# Exploring an antibody interface with a Pectobacterium antitoxin

The target is an MbcA/ParS/Xre antitoxin family protein from Pectobacterium, or possibly one domain of it. The binder, an antibody Fv, sits on a site made of helices, their connecting loops and the end of the target chain.

Target sequence: MLSQVGNAAYAIEQAVALCEGDVSLAERWLSEPNRALEWKTPAEMLSSQSGIDEVLRLIKQLQHGVYR

Starting design: VH: QITLKESGPTLVKPTQTLTLTCTVSGFSLTSYDIHWIRQPPGKALEWLGVIGYDGDTDYNAAFMSRLTITKDNSKNQVVLTMNNMDPVDTATYYCARLLRATQTFAYWGQGTLVTVSS VL: DIQMTQSPSSLSASVGDRVTITCKASQDIEKFLAWYQQKPGKAPKLLIYDAKNRMTGVPDRFSGSGYGTDFTFTISSLQPEDIATYFCQQYEYSEYTFGQGTKLEIK

Folding the sequences together gives this model.
């Protein structure tokens, strides 16, 4: 259970937006190890403010193209 | 609803320049990159290049000497220009967009077959 | 440039059969491997990303596995509508490359 619901909830909303509204894809994305997070899952990062900030930064990078 | 559609000539003579237009809807070209990918009949897909949301381009080294991708954000159009066409360039040409979360080609146009012959 | 080699190049199977297609990368691409289905005259359809994850709406008879250089795509029980060409794509490196495809037919 996340003690900082507003910040974690916002990150979850942004993950759903990254998946273009596909909630099932977003749940998968949050639960899978991600190389940009040193193979931690986005979901496990959401238990701290610094982890939330890292997940939000990753989402922003993905929104602006990976090839750069 | 996200759509991409390629348009342009279906027959081009050797040495001529091919110009294809990808018209998009359901998203903004100021926010998403557009890729061009082609498929010669019965052969593997070949990635040609990309134009970024910001207008920067990156091209497959094999094609970069004769390939240009441009866009007009206000018209929702991306244009592929390929010089000096040859019969080996006969292929179906696609424009495509990534799904950001997976970084994979989830959205494709229907494709347009371009035949290069005399 | 990363070469993606599929085998077999074609295969014929009966409805209900288990079908397996392999894809080998010339370099380590970690998990960054996608599988596409392409029916004649149509654009490719993305089925699987990150080697094993099905896209939403893709039937669970389609599965993938692998990491690094060796990847496998499986159809657990072949259906008539699965007639298509299947191919892999690496996206670890920016000049994306695709396998040559496996043409699947029903006998």
């Amino acid at each position: 259970m996340l003690s900082q619901v507003g910040n974690a909830a916002y990150a979850i909303e942004q993950a759903v937006a990254l998946c273009e509204g596909d909630v099932s894809l977003a749940e998968r994305w949050l639960s899978e190890p991600n190389r940009a997070l040193e193979w931690k899952t986005p979901a496990e990062m959401l238990s701290s403010q610094s982890g939330i900030d890292e997940v939000l930064r990753l989402i922003k990078q993905l929104q602006h193209g990976v090839y750069r | 609803q996200i759509t991409l559609k390629e348009s342009g000539p279906t027959l081009v003579k050797p040495t001529q320049t091919l110009t294809l237009t990808c018209t998009v809807s359901g998203f903004s070209l100021t926010s998403y990159d557009i890729h061009w990918i082609r498929q010669p009949p019965g052969k593997a897909l070949e990635w040609l290049g990309v134009i970024g949301y910001d207008g920067d381009t990156d091209y497959n080294a094999a094609f970069m000497s004769r390939l240009t991708i441009t866009k007009d954000n206000s018209k929702n159009q991306v244009v592929l220009t390929m010089n000096n066409m040859d019969p080996v360039d006969t292929a179906t040409y696609y424009c495509a967009r990534l799904l950001r979360a997976t970084q994979t080609f989830a959205y494709w146009g229907q494709g347009t077959l371009v035949t290069v012959s005399s | 440039d990363i070469q993606m080699t599929q085998s077999p190049s074609s295969l014929s199977a009966s409805v209900g059969d288990r079908v397996t297609i392999t894809c080998k990368a010339s370099q380590d691409i970690e998990k960054f491997l996608a599988w596409y289905q392409q029916k004649p005259g149509k654009a490719p359809k993305l089925l699987i990303y990150d080697a094993k994850n099905r896209m939403t709406g893709v039937p669970d008879r389609f599965s993938g596995s692998g990491y690094g250089t060796d990847f496998t795509f499986t159809i657990s029980s072949l259906q008539p509508e699965d007639i298509a060409t299947y191919f892999c794509q690496q996206y670890e490196y920016s000049e994306y490359t695709f396998g040559q495809g496996t043409k699947l037919e029903i006998k």

Because the structures and binding effects described here are model predictions, experiments might tell a different story. Binder residues carry the prefix H: for the heavy chain or L: for the light chain, and target residues have no prefix. Numbering is sequential along each chain.

The site mixes charged and nonpolar groups. At the start, CDR-H3 meets acidic E20 along with L18, C19, L25 and L62, while the other heavy-chain loops face the tail from H64 to R68. The light chain covers a surface that includes D22, R28, E32, R35 and W39. Each mutant is built on the running best and compared with it, beginning with the starting design.

## 1. F to D at position L:32

In CDR-L1, the ring of L:F32 lies against R35. Replacing it with aspartate is predicted to impair binding.

L:D32 does form a salt bridge with R35, but several heavy-chain contacts with the tail disappear. An exposed charge pair competes with water, so it may be worth less than an aromatic face against arginine.

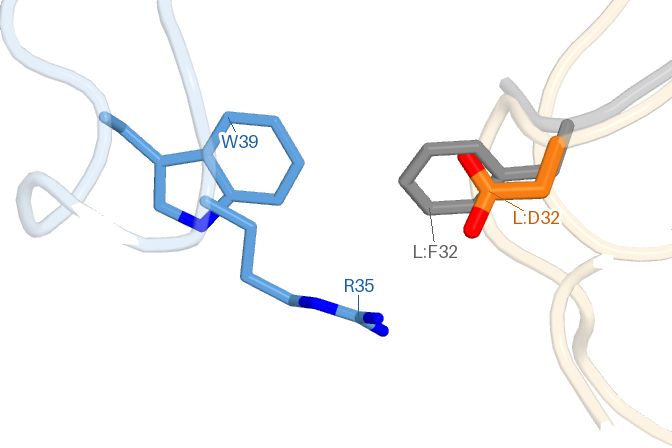
F to D at position L:32, with the old side chain in gray, the new one in orange and target residues R35 and W39 in blue. Here and below, any dashes link polar atoms that lie close in one sampled model; the text goes by what most predictions agree on, which may be fewer bonds.

## 2. T to L at position L:56

L:T56 in CDR-L2 hydrogen-bonds to D22. Leucine here is predicted to impair binding.

The new side chain only grazes D22. It has no hydroxyl to offer the carboxylate, and the missing hydrogen bond is a likely cause.

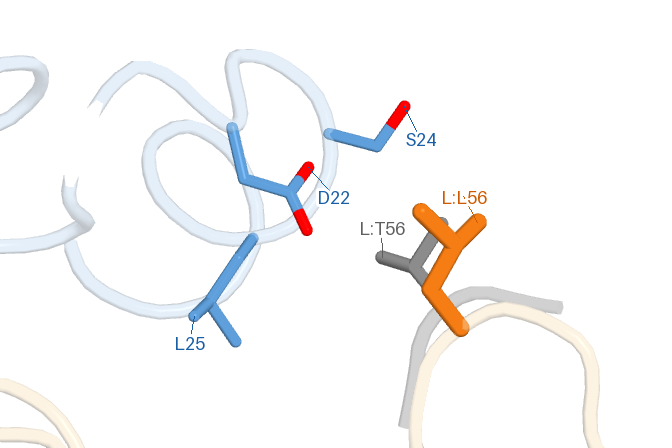
T to L at position L:56, beside target residues D22, S24 and L25.

## 3. R to K at position H:97

H:R97, at the base of CDR-H3, forms a salt bridge with E20. The swap to lysine is predicted to impair binding.

H:K97 keeps that bridge, and the loop gains contacts with C19 and W29, while H:D54 loses its salt bridge to R68. These contacts do not clearly explain the result, though arginine's broad, flat charged group may fit E20 better.

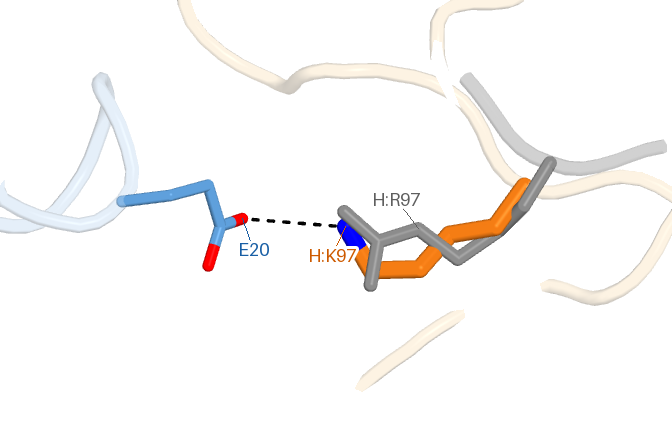
R to K at position H:97, with target residue E20.

## 4. Mutations at H:51, H:101 and H:107

This mutant combines I to V at position H:51, A to K at position H:101 and Y to F at position H:107. H:I51 in CDR-H2 has no lasting contact with the target. In CDR-H3, H:A101 nestles against L18 and C19, and H:Y107 touches and hydrogen-bonds to E20. Together, the mutations are predicted to impair binding severely.

The complex cannot be modelled reliably, so the new contacts are unknown. Lysine may crowd the space that alanine fills, and phenylalanine lacks tyrosine's hydroxyl, but neither effect is isolated.

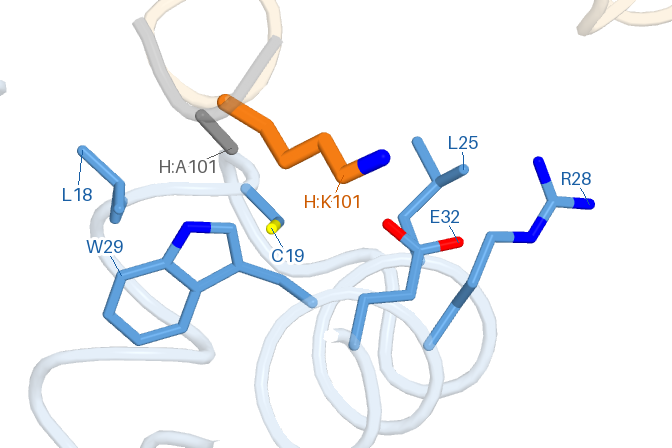
A to K at position H:101, among target residues L18, C19, L25 and W29.

## 5. Mutations at H:33, H:99 and L:49

The mutations are D to F at position H:33, L to T at position H:99 and Y to R at position L:49. H:D33 in CDR-H1 touches Y67, H:L99 in CDR-H3 rests on E20 and L25, and framework residue L:Y49 also meets L25. This set is predicted to impair binding greatly.

No trustworthy arrangement of the complex emerges. Putting polar side chains in place of L25's greasy partners could be costly, although the ring added at H:33 may also contribute.

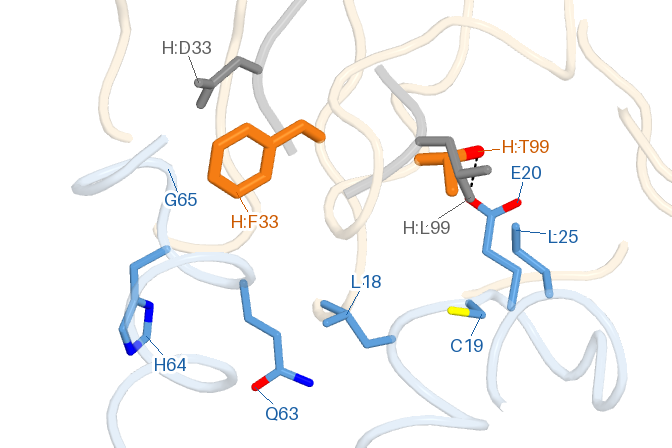
D to F at position H:33 and L to T at position H:99, with target residues including E20, L25 and H64.

## 6. Mutations at L:32, L:49 and L:53

Here the light chain receives F to R at position L:32, Y to R at position L:49 and N to P at position L:53. The old residues lie against R35, L25 and R28, respectively. The combination is predicted to impair binding.

L:R49 gains a salt bridge with E32 but sits near R28, and L:R32 comes close to R35. L:P53, in CDR-L2, just brushes E32. Repulsion between positive charges and lost packing plausibly outweigh the new bridge.

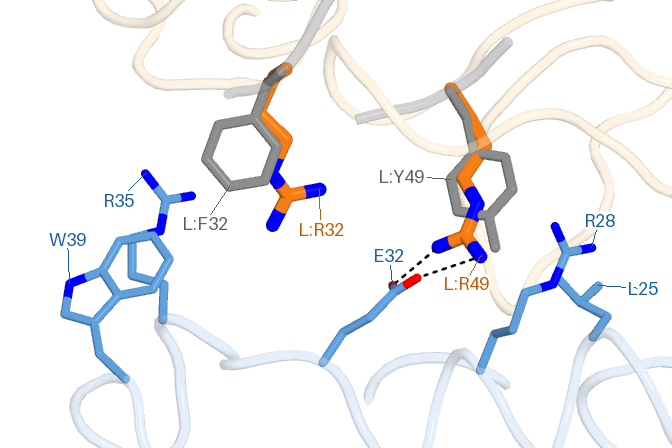
Y to R at position L:49 and F to R at position L:32, with target residues L25, R28, E32 and R35.

## 7. Mutations at H:54, H:99 and L:30

This mutant carries D to V at position H:54, L to V at position H:99 and E to F at position L:30. H:D54 in CDR-H2 pairs with the charge of R68, H:L99 contacts E20 and L25, and L:E30 in CDR-L1 forms a salt bridge with R35. These changes are predicted to impair binding by a wide margin.

H:V54 makes no stable contact, while H:V99 and L:F30 only skim their old partners. Removing charge pairs while shortening a packing side chain probably loosens several parts of the interface at once.

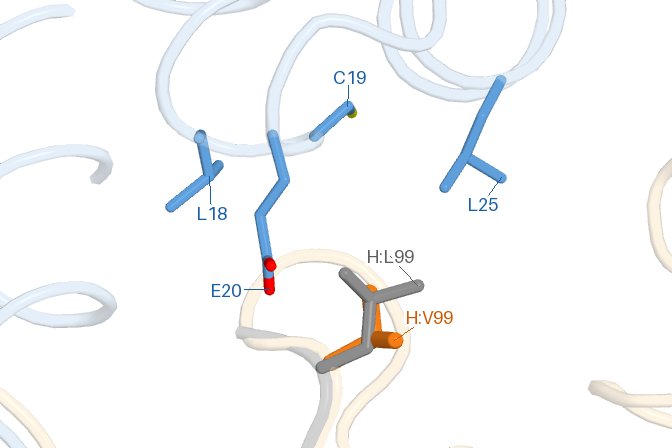
L to V at position H:99, near target residues L18, C19, E20 and L25.

## 8. Mutations at H:32, H:53 and H:97

The heavy chain receives Y to S at position H:32, Y to L at position H:53 and R to K at position H:97. H:Y32 in CDR-H1 scarcely reaches E20, which H:R97 holds in a salt bridge. H:Y53 in CDR-H2 lies against H64 and R68 and hydrogen-bonds to the latter. The mutant is predicted to impair binding, so the starting design remains the running best.

H:S32 has no consistent partner, H:L53 retains only H64, and H:K97 still pairs with E20. Losing the hold of H:Y53 on R68 may matter, but the lysine is already unfavorable alone.

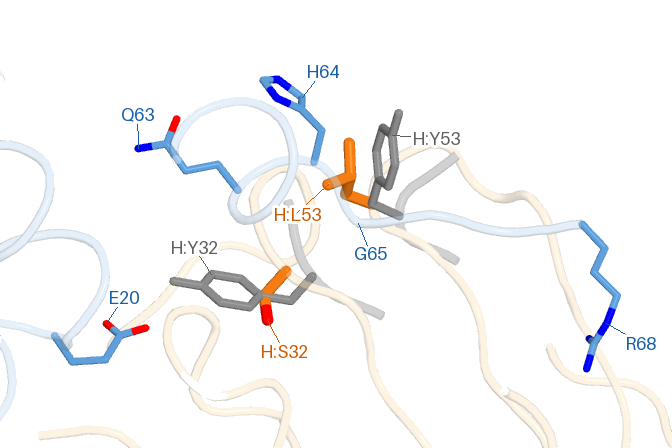
Y to L at position H:53 and Y to S at position H:32, with target residues including E20, H64 and R68.

## 9. K to I at position L:31

L:K31 in CDR-L1 hydrogen-bonds to the backbone of P33 and leans on W39. Isoleucine is predicted to improve binding, and this mutant becomes the running best.

L:I31 gives up the hydrogen bond but stays against W39, and the backbone of H:A101 gains a hydrogen bond to W29. A compact nonpolar side chain probably suits tryptophan better than a flexible charged one. The bridge from H:D54 to R68 vanishes, as it does in mutants 1 to 3, so its loss alone does not decide an outcome.

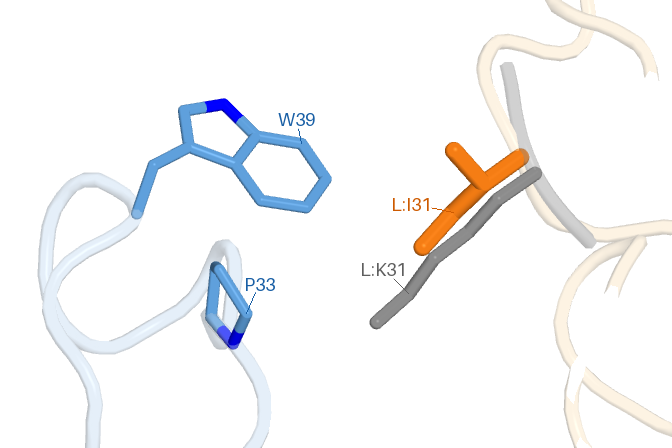
K to I at position L:31, beside target residues P33 and W39.

## 10. S to G at position L:94

L:S94 in CDR-L3 makes only glancing contact with Y67 and R68. Glycine is predicted to leave binding about the same, and serine stays.

L:G94 still grazes R68. The serine side chain apparently contributes little that could be lost.

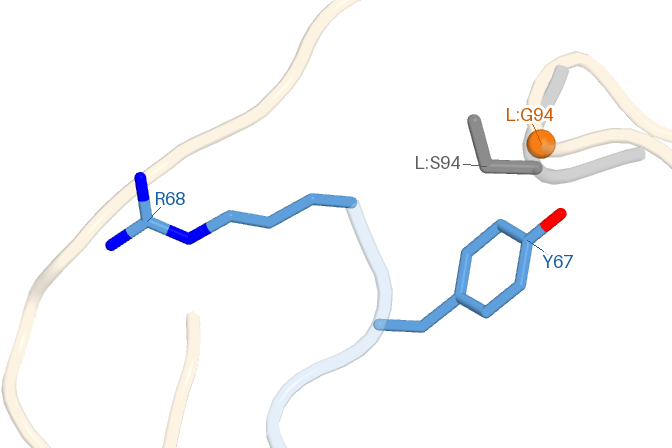
S to G at position L:94, with target residues Y67 and R68.

## 11. R to Q at position H:100

In CDR-H3, H:R100 lies along L62 and Q63 and hydrogen-bonds to the Q63 backbone. The change to glutamine is predicted to improve binding, so it joins L:I31 in the running best.

H:Q100 preserves the hydrogen bond and rests against L18 and Q63. Next door, H:A101 gains a backbone-to-backbone hydrogen bond with L18. E20 trades its hydrogen bond with H:Y107 for one with H:Y32 and also meets framework residue H:I2. The shorter, neutral side chain may let the loop settle more closely against the target.

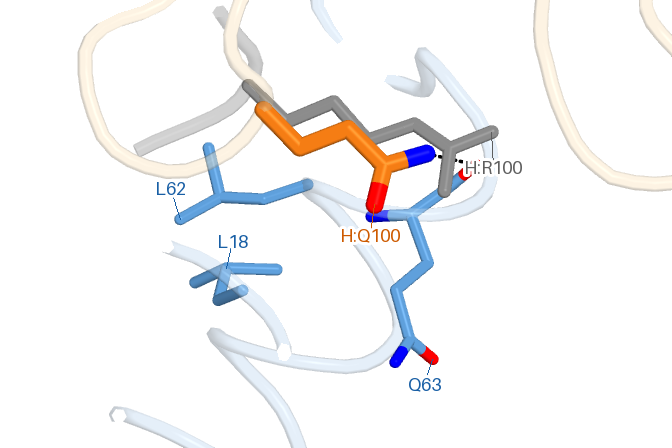
R to Q at position H:100, among target residues L18, L62 and Q63.

## 12. Y to F at position H:32

H:Y32 now hydrogen-bonds to E20. Removing its hydroxyl to give phenylalanine is predicted to have little effect on binding, and the mutation is not kept.

H:F32 hardly touches E20, while L:N53 gains a hydrogen bond to R28. Either the tyrosine's bond is worth little or the gain elsewhere offsets it.

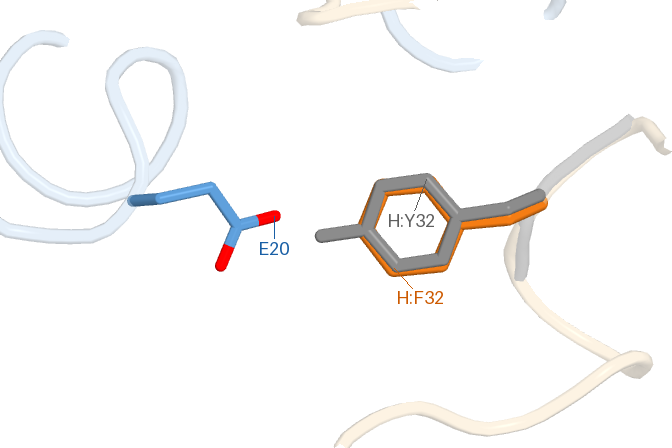
Y to F at position H:32, with target residue E20.

## 13. Mutations at H:32, L:54 and L:94

This mutant combines Y to K at position H:32, R to P at position L:54 and S to Y at position L:94. H:Y32 hydrogen-bonds to E20, the backbone of L:R54 in CDR-L2 hydrogen-bonds to R28, and L:S94 brushes R68. The combination is predicted to improve binding, and all three mutations enter the running best.

H:K32 hydrogen-bonds to the Q63 backbone and lies against H64, which also gains hydrogen bonds from the backbones of H:S31 and H:D33. L:P54 keeps the backbone bond to R28 and adds packing, and L:Y94 reaches V66. CDR-H3 loses some hydrogen bonds, including that from H:Q100 to Q63. A broader grip on the tail may explain the gain, but no single mutation can take the credit.

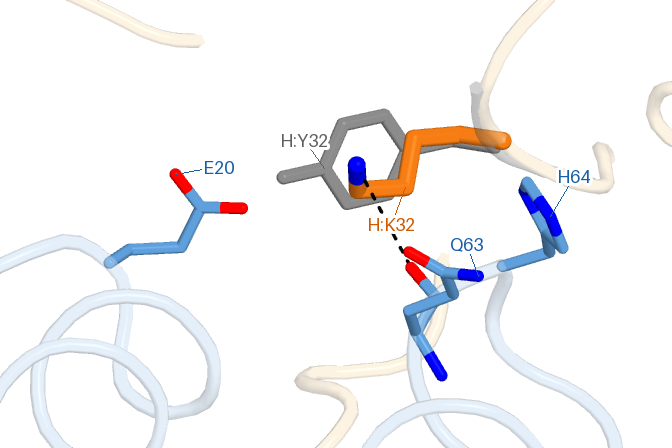
Y to K at position H:32, with target residues E20, Q63 and H64.

## 14. I to Y at position L:31

L:I31 sits against W39. Putting tyrosine in its place is predicted to impair binding.

L:Y31 still meets W39, but neighboring L:F32 no longer does, and H:K32 loses its hydrogen bond to Q63. The larger ring may displace its neighbor, which would fit a preference for a compact nonpolar residue here.

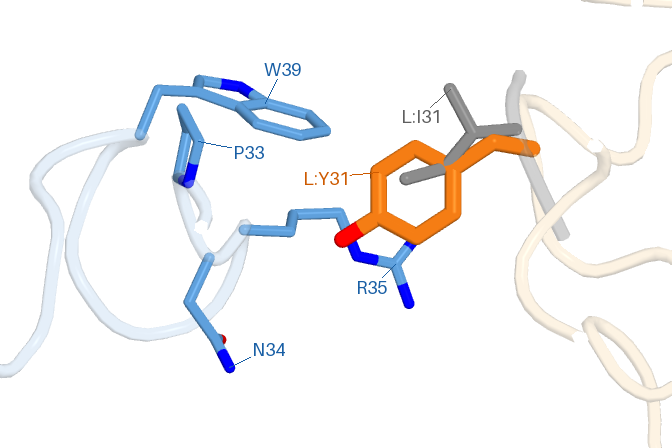
I to Y at position L:31, near target residues P33, N34, R35 and W39.

## 15. Q to R at position H:100

In the running best, H:Q100 touches L18 and Q63 and hydrogen-bonds to E20. Restoring the original arginine is predicted to impair binding sharply.

H:R100 returns to L62 and the Q63 backbone, while H:K32 and H:S31 lose their hydrogen bonds to Q63 and H64. Arginine may now compete with H:K32 for the same stretch of backbone. That could explain why the reversal costs more than mutant 11 gains: a residue's value depends on its surroundings.

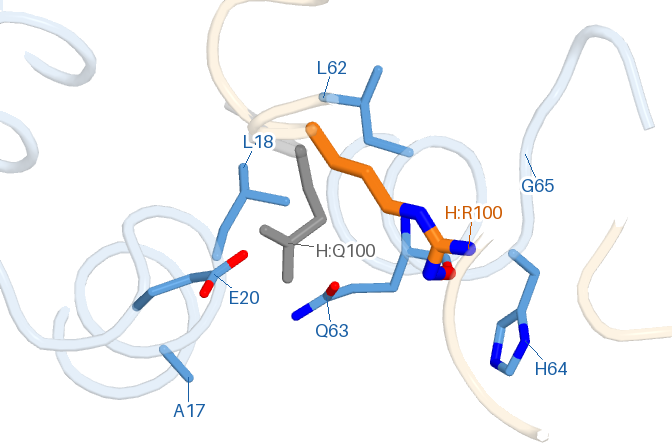
Q to R at position H:100, with target residues including L18, E20, L62 and Q63.

## 16. D to W at position H:33

H:D33 now touches H64, hydrogen-bonds to the backbones of H64 and V66, and forms a salt bridge with R68. Tryptophan at this position is predicted to impair binding.

H:W33 spreads over G65, V66 and Y67 and hydrogen-bonds to the tail's backbone. However, the salt bridge is gone, and H:S31 and H:K32 lose their hold on H64 and Q63. The bulky ring seems to make its contacts at its neighbors' expense.

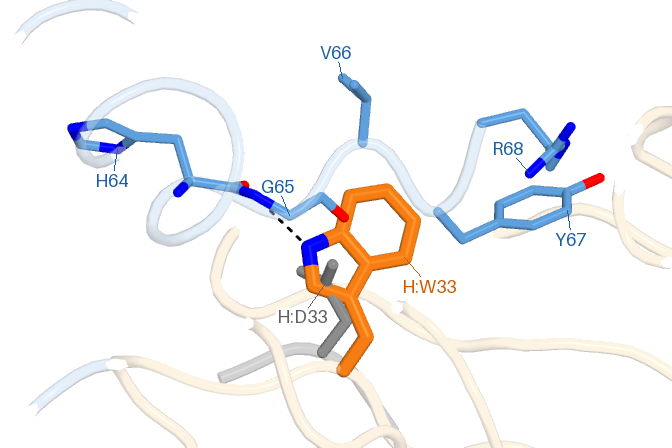
D to W at position H:33, alongside target residues H64 to R68.

## 17. L to K at position H:99

H:L99 fits against C19, E20 and L25. Lysine is predicted to impair binding severely, and leucine is retained.

H:K99 forms a salt bridge with E20, hydrogen-bonds to the C19 backbone and still touches L25. Meanwhile, H:S31 and H:K32 lose hydrogen bonds to the target. Stripping water from a charge in this partly nonpolar spot probably costs more than the new bonds return, especially as E20 already pairs with H:R97.

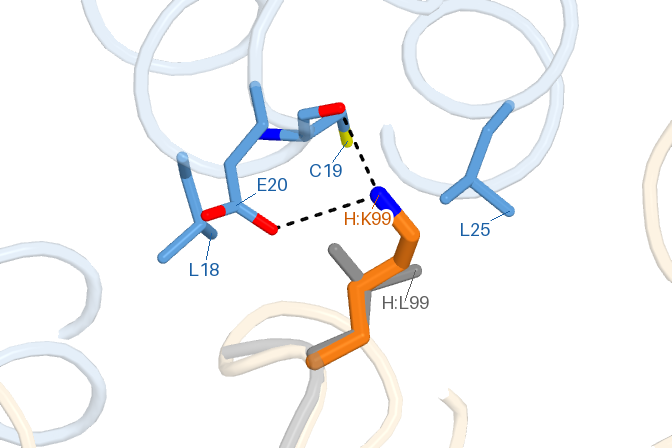
L to K at position H:99, among target residues L18, C19, E20 and L25.

## The final design and what the target favors

The overall best is mutant 13, whose accumulated mutations are predicted to improve binding greatly over the start. They are Y to K at position H:32, R to Q at position H:100, K to I at position L:31, R to P at position L:54 and S to Y at position L:94.

Final design: VH: QITLKESGPTLVKPTQTLTLTCTVSGFSLTSKDIHWIRQPPGKALEWLGVIGYDGDTDYNAAFMSRLTITKDNSKNQVVLTMNNMDPVDTATYYCARLLQATQTFAYWGQGTLVTVSS VL: DIQMTQSPSSLSASVGDRVTITCKASQDIEIFLAWYQQKPGKAPKLLIYDAKNPMTGVPDRFSGSGYGTDFTFTISSLQPEDIATYFCQQYEYYEYTFGQGTKLEIK

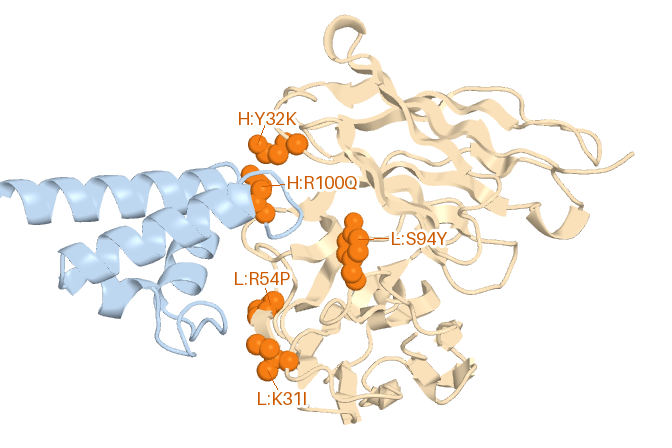
The final complex, with the target in pale blue, the binder in pale orange and the side chains that differ from the start as orange spheres.

In CDR-H3, the predictions favor arginine at H:97 for E20, leucine at H:99 against C19 and L25, and neutral glutamine at H:100. Small H:A101 also appears well suited, though it is never varied alone. Along the target's tail, they favor the polar network around H:D33. H:K32, L:P54 and L:Y94 are supported as a group.

On the light chain, the preferred pattern is a compact nonpolar residue at L:31 for W39, an aromatic ring at L:32 for R35, and a hydrogen-bonding side chain at L:56 for D22. Acidic L:E30 and L:E92 supply the charge partners for R35.

The predictions argue against positive charge at H:99 or H:100, against bulky rings at L:31 or H:33, and, less directly, against arginines facing R28 and R35. Above all, they discourage trading well-placed nonpolar packing for a new salt bridge.